Side-chain substitutions in a minibinder against an ArsR family regulator

The target is an ArsR family regulatory protein from Alphaproteobacteria: MADPDTDPGQGPGGADIDDLAAVYRALGHPARLRILTELAARSQACCGEIVDVLPLAQSTVSQHLQVLKDAGLLTCDVRGRTCCYRLSETAITRAEGLSADLMQRLASSAGVGCRKGIEGKSMETSE

The starting design is a 65-residue minibinder: PSPEEKAERIIKTAKRLEKKFGRGFRAFFDGIILANPDLSEDEKFEILKLLGELFEAIRKRRKKN

The two are predicted to dock like this:
């Protein structure tokens, strides 16, 4: 039986939390939600096809596609001079799992370890 | 509609979406959007509505395969 004390110093959750945060940021914009919905309904869509169905300039669509790709929500299939995007089901499933794990961890340690900063004007009422 | 009717409608919709899409991601994400002080009520509603449409589209895609 092996002694696991020599594992690398990389603990679980660091990169996972950064990935999850990027997903949340990417989903917090109506244009990006519309792009994702189009891709969920298709097997793939090239940038021009997405521009054709949205009331957005091509440069704006390209910026949103890059944000979604950087968050891992899209993959790009390069076919010659064009990039065609498809929804990453794996990324969505991973984000769902990470969110569930985070919720479970928070529920397990709720309020026990950190009491600082509770005092304030949270009970302020309007007239 | 009255504020009470709006609240009931939101709760009903959230329960339907939670059942279809699981608890972790949607419940956590919806909470983040609702708590965002930089979003107006109309913006919050639009984002949550579009999220529901997105996850319905994902559900249909998963069901096909």
């Amino acid at each position: 039986m092996a002694d696991p004390d020599t594992d690398p110093g990389q603990g679980p959750g660091g990169a996972d939390i950064d990935d999850l945060a990027a997903v949340y940021r990417a989903l917090g914009h109506p244009a990006r939600l519309r792009i994702l919905t189009e891709l969920a309904a298709r097997s793939q869509a090239c940038c021009g096809e997405i521009v054709d169905v949205l009331p957005l300039a091509q440069s704006t669509v390209s910026q949103h596609l890059q944000v979604l790709k950087d968050a891992g929500l899209l993959t790009c299939d390069v076919r010659g001079r064009t990039c065609c995007y498809r929804l990453s089901e794996t990324a969505i499933t991973r984000a769902e799992g990470l969110s569930a794990d985070l919720m479970q961890r928070l529920a397990s340690s709720a309020g026990v370890g950190c009491r600082k900063g509770i005092e304030g004007k949270s009970m302020e009422t309007s007239e | 509609p009255s504020p009470e009717e709006k609240a009931e409608r939101i709760i009903k919709t959230a329960k339907r979406l939670e059942k279809k899409f699981g608890r972790g991601f949607r419940a956590f994400f919806d909470g983040i959007i609702l708590a965002n002080p930089d979003l107006s009520e109309d913006e919050k509603f639009e984002i949550l509505k579009l999220l529901g449409e997105l996850f319905e589209a994902i559900r249909k895609r998963r069901k096909k395969n």

The site is largely helical. Binder helix 2 lies against target Y24, L27 and the helix bearing S99 and M103, while binder helix 3 runs from target P30 past L33 and L36 to L87, E89 and I92. All structures and effects described here are predictions of a structural model, plausible but untested by experiment. Each mutant is made from, and compared with, the working design, meaning the best so far.

The first mutant, F25S, replaces a helix 2 phenylalanine that rests against target Y24, L27, A95, E96 and S99. It is expected to be a weaker binder. No reliable pose emerges, but serine is probably too small and polar to fill the ring's place.

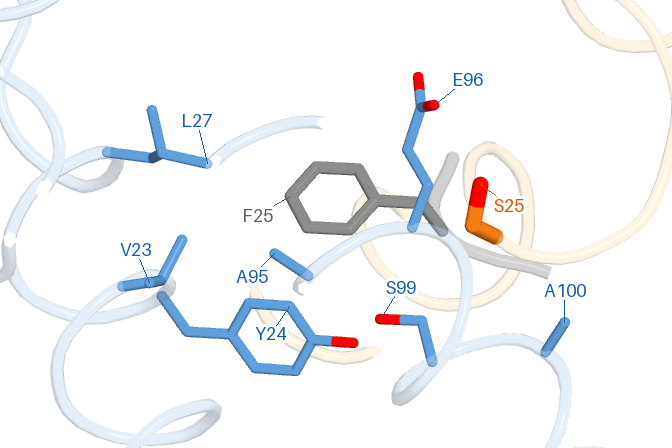
F25S is shown with the old side chain gray, the new one orange, and target residues including Y24, L27 and A95 blue. Dashes in these pictures mark polar contacts in a single prediction; the text goes by what most predictions agree on, which may be fewer bonds.

F25K changes the same residue, together with L50Y, which replaces a helix 3 leucine touching target P30, L33 and R34. A much weaker binder is expected, and it cannot be placed with confidence. A buried charge, an oversized ring or both could be responsible.

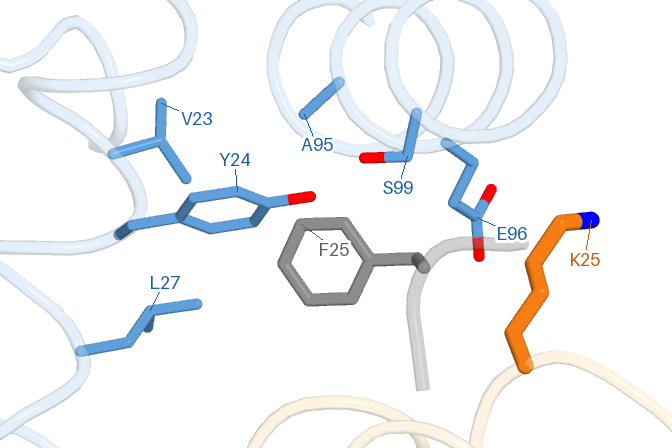
F25K is laid onto the earlier design's pose, beside target Y24, L27 and E96.

F28Y adds a hydroxyl to a helix 2 ring that contacts target Y24, L102, M103 and L106. The prediction is for weaker binding. The pose is uncertain, though these mostly nonpolar neighbours may accommodate a hydroxyl poorly.

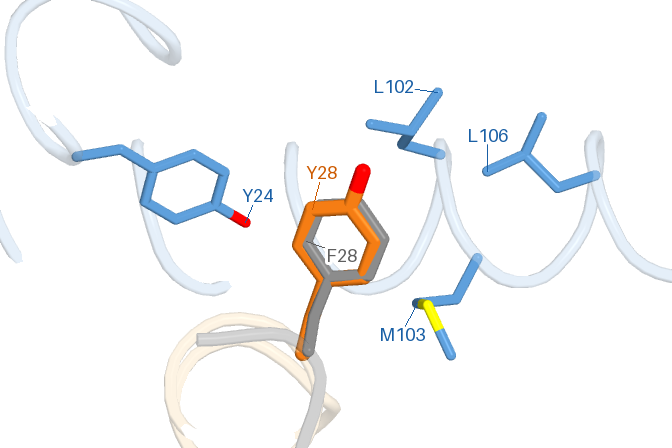
F28Y appears with target Y24, L102, M103 and L106.

In helix 3, I58E replaces an isoleucine lying against target L87 and I92. This mutant is expected to bind far more weakly. It has no dependable pose, plausibly because a carboxylate is costly to bury against aliphatic side chains.

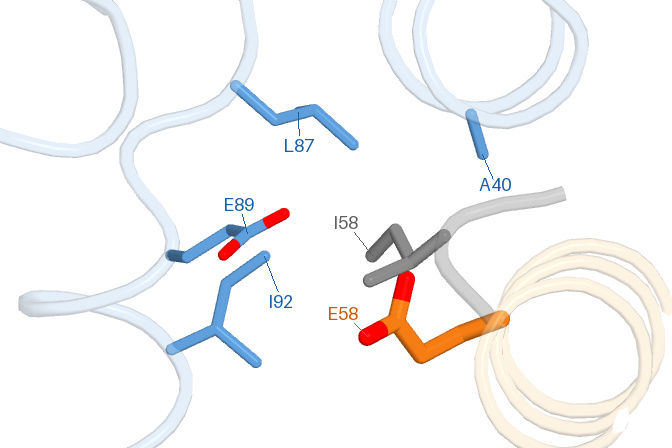
I58E is shown near target L87, E89 and I92.

F28L and D30N come together in helix 2, where F28 meets target Y24, L102, M103 and L106 and D30 has no lasting contact. The result is expected to be a stronger binder and becomes the working design. L28 keeps all those partners except L106, N30 makes no steady contact, and binder F29 gains target G28. Leucine may fit better, or losing a charge may help; the two effects cannot be separated.

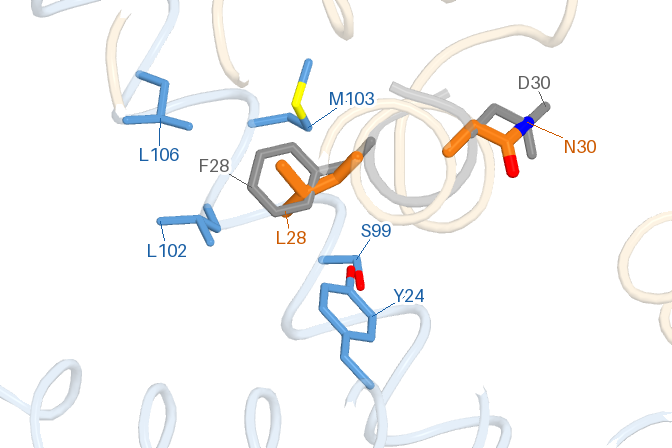
F28L and D30N are shown with target Y24, L102, M103 and L106.

L50A shortens the leucine that covers target P30, L33 and R34. Predicted binding is much weaker. No pose is well defined, and alanine probably leaves this patch uncovered.

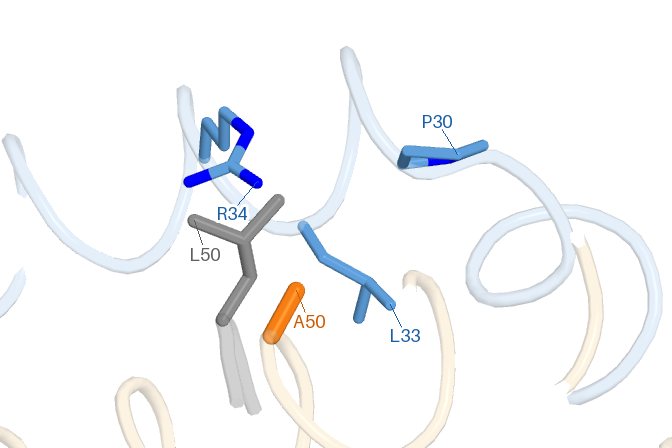
L50A appears beside target P30, L33 and R34.

In helix 1, I11M alters a residue that touches target L106. Expected binding is essentially unchanged, so I11 stays. Methionine makes no persistent contact, suggesting that the original one contributes little.

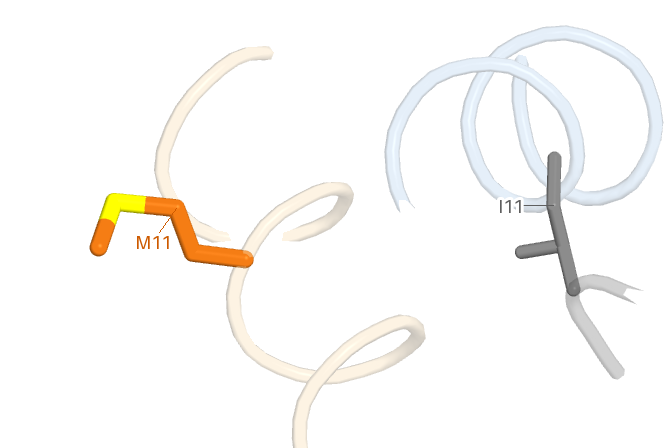
I11M is shown with the old binder laid onto the new pose and no target residue close enough to draw.

I47Q puts an amide in place of a helix 3 isoleucine contacting target P30 and L33. A weaker binder is expected. Glutamine retains only P30, while binder F29 loses target G28 and binder R62 loses its hydrogen bond to target T93. Nonpolar contact with L33 seems to matter.

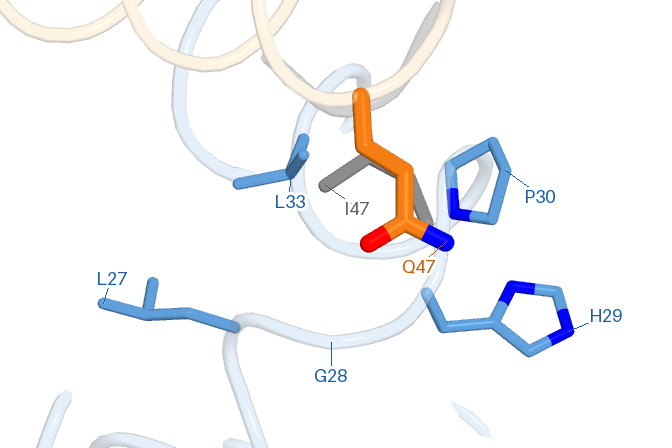
I47Q is shown with target G28, P30 and L33.

I47Y exchanges that isoleucine, on target P30 and L33, for an aromatic residue. The mutant is expected to be a far weaker binder. Tyrosine touches target G28, H29 and P30 and hydrogen bonds to the G28 backbone, but it misses L33, and binder F29 again loses G28. The added contacts apparently cannot replace a compact aliphatic fit.

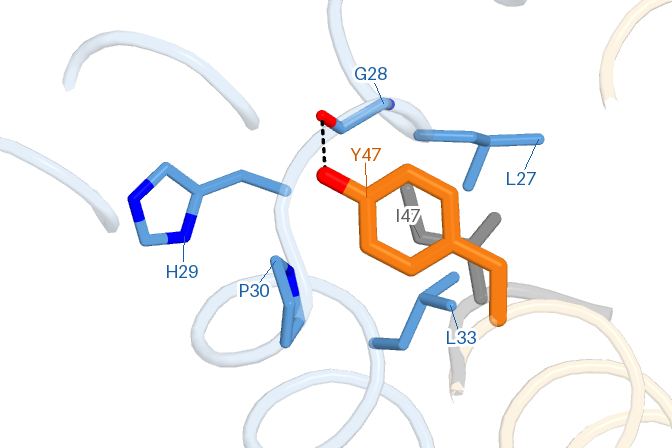
I47Y is shown with target G28, H29, P30 and L33.

F55M replaces a helix 3 ring that, in the working design, rests on target E96. Binding is expected to be stronger, and the substitution is carried forward. Methionine only grazes E96, and binder F25 and L28 lose target V23 and L102 respectively. These contacts do not explain the gain, though a flexible chain may settle more easily than a ring.

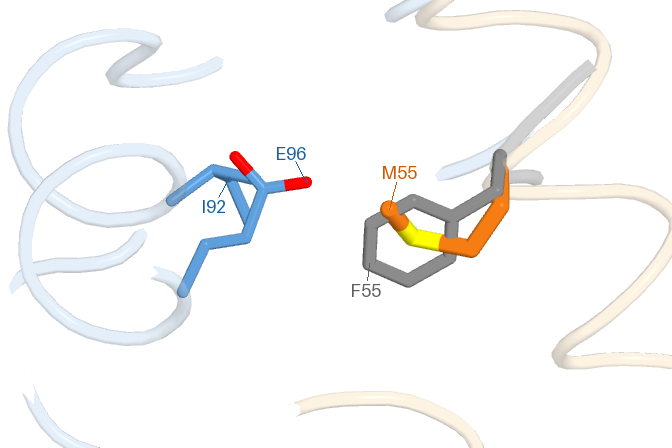
F55M appears beside target I92 and E96.

I33M changes a helix 2 residue that only brushes target G28. This mutant is expected to be a much stronger binder and becomes the working design. M33 has no steady target contact, but the pose shifts. Binder A27 gains target S99 and M103, and binder L28 gains target L27, while binder I11, A14 and F25 lose target L106, M103 and Y24 respectively. The benefit is probably indirect, arising from how the helices sit.

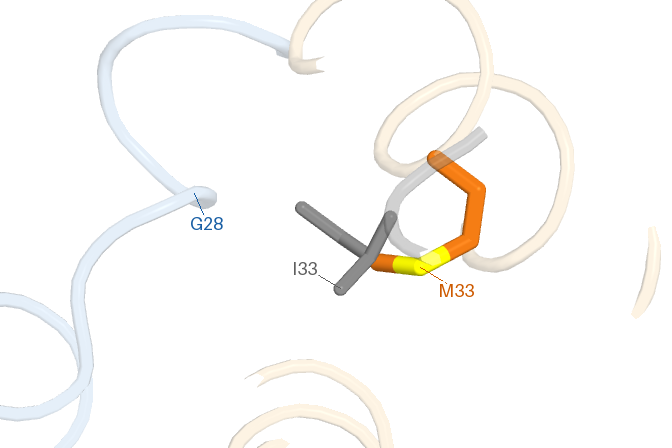
I33M is shown near target G28.

I47V trims the isoleucine, which now contacts target G28, P30 and L33. The predicted strength is about the same, and I47 is retained. Valine keeps P30 and L33, although binder A27 and N30 lose target M103. Unlike glutamine and tyrosine, it preserves branched aliphatic packing, which may be why it is tolerated.

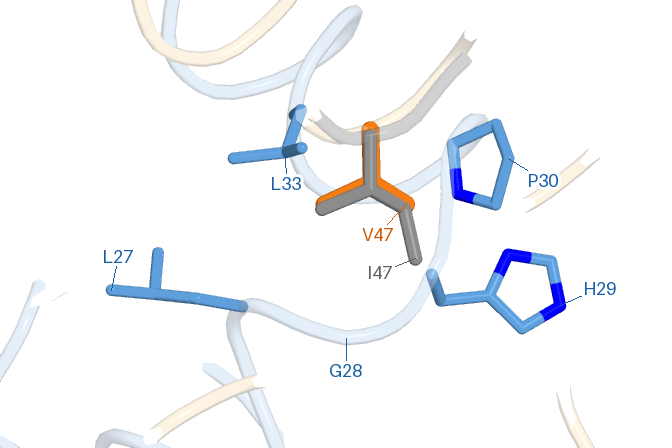
I47V appears with target G28, P30 and L33.

N36H alters a binder loop residue that hydrogen bonds to the backbone of target Y24. A comparable binder is expected, so the working design stands. Histidine keeps that bond, adds one to the target R25 backbone and lies against R25 and G28. Binder R61 gains packing with target E89, but binder A27 and N30 lose target M103, so gains and losses may cancel.

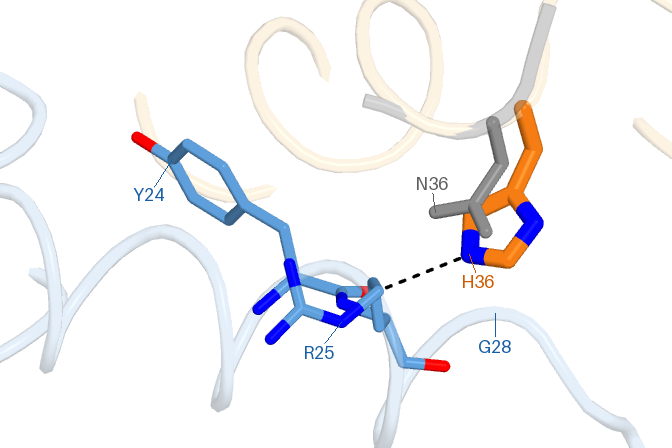
N36H is shown beside target Y24, R25 and G28.

A35V enlarges a helix 2 alanine touching target Y24. It makes no appreciable difference to predicted binding and is not kept. Valine also reaches target R25, a contact perhaps too peripheral to matter.

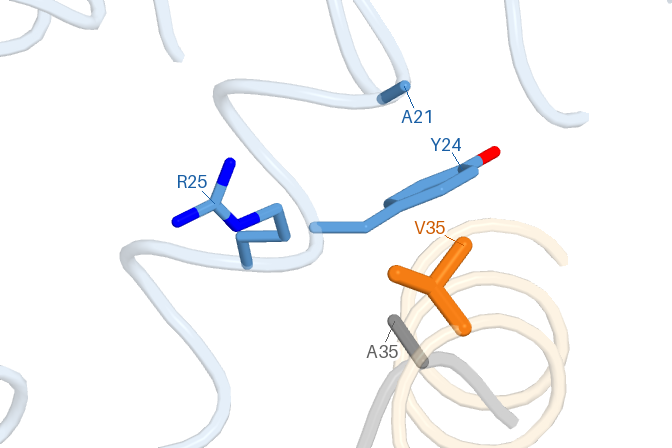
A35V appears with target A21, Y24 and R25.

L28M and A35G replace a leucine lying against target Y24, L27 and A95 and the alanine on Y24. The mutant is expected to bind about as well as the working design, which is retained. M28 contacts target A95 and E96, G35 skims target R25, and binder R61 is no longer near the like charge of target R86. Reduced repulsion might offset the lost packing.

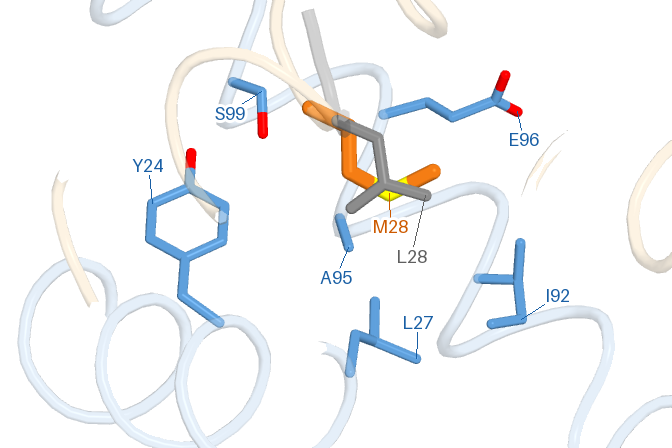
L28M is shown among target Y24, L27, A95 and E96.

A27Q is paired with L54A. In helix 2, A27 touches target S99, A100 and M103, and in helix 3, L54 touches target L36. A far weaker binder is expected. Q27 keeps its partners, whereas A54 loses L36 and scarcely reaches target T37. Among other rearrangements, binder L28 loses target L27 and binder R62 its bond to target T93. A cavity at position 54 is the likelier cause, although neither substitution is tested alone.

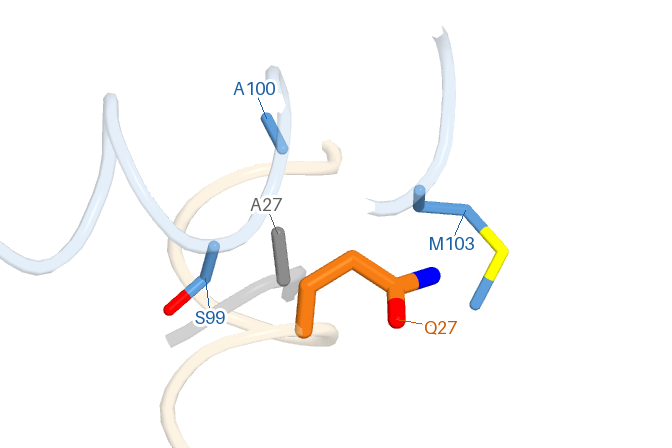
A27Q appears beside target S99, A100 and M103.

L50A and L54F together shrink the leucine on target P30, L33 and R34 and enlarge the one on target L36. Expected binding is about level, and the pair is not adopted. A50 touches only L33, while F54 spans target L36, L87 and I92. Binder L51 gains target L33, though binder M55 and I58 lose I92 and L87 respectively. The ring may compensate for the shortened residue, but the damaging single L50A was made in an earlier design, before the pose shifted.

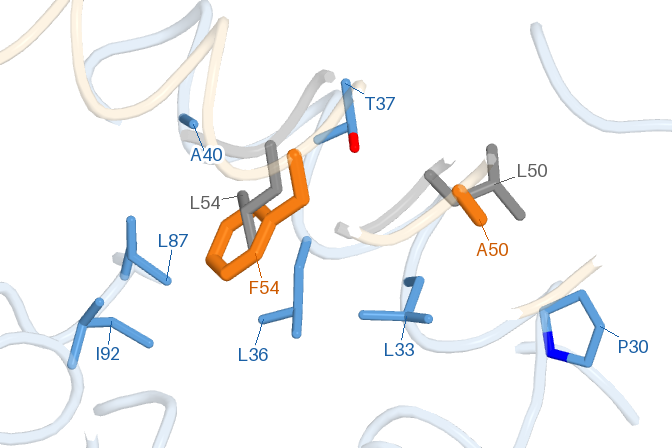
L54F and L50A are shown with target P30, L33, L36, L87 and I92.

The best design overall carries F28L, D30N, I33M and F55M and is expected to be a much stronger binder than the start, with a confidently modelled interface: PSPEEKAERIIKTAKRLEKKFGRGFRALFNGIMLANPDLSEDEKFEILKLLGELMEAIRKRRKKN

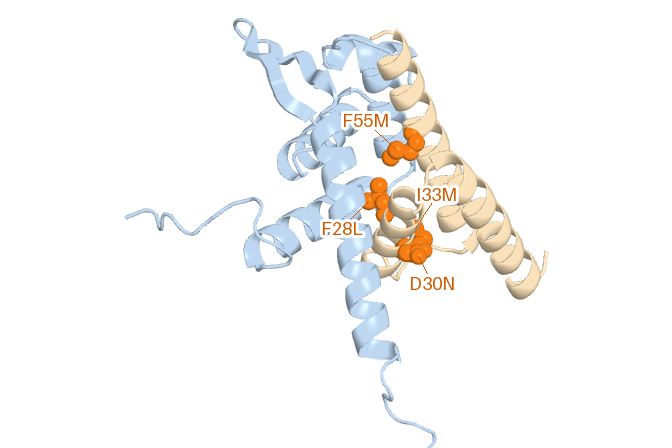
The final complex is shown with the target pale blue, the binder pale orange and the side chains that differ from the start as orange spheres.

The predictions favor a binder whose helix 3 presents a continuous nonpolar face: isoleucine or valine at 47 and leucine at 50 over target P30 and L33, a large hydrophobic residue at 54 on target L36, and M55 and I58 against target I92. Polar contacts, untested by substitution, flank this face. Binder E46 pairs with target R34, binder R61 and R62 pair with target E89, and R61 also bonds to the backbone of target L39 and R42.

On helix 2, the favored design places L28 and I32 against target Y24 and L27, and A27 and N30 against target M103, with methionine at 33 apparently helping indirectly. Binder positions 11, 35 and 36 tolerate the changes tried. The predictions disfavor serine at 25 in the starting pose, tyrosine at 28, glutamine or tyrosine at 47, glutamate at 58, and shrinking 50, or probably 54, without adding bulk nearby.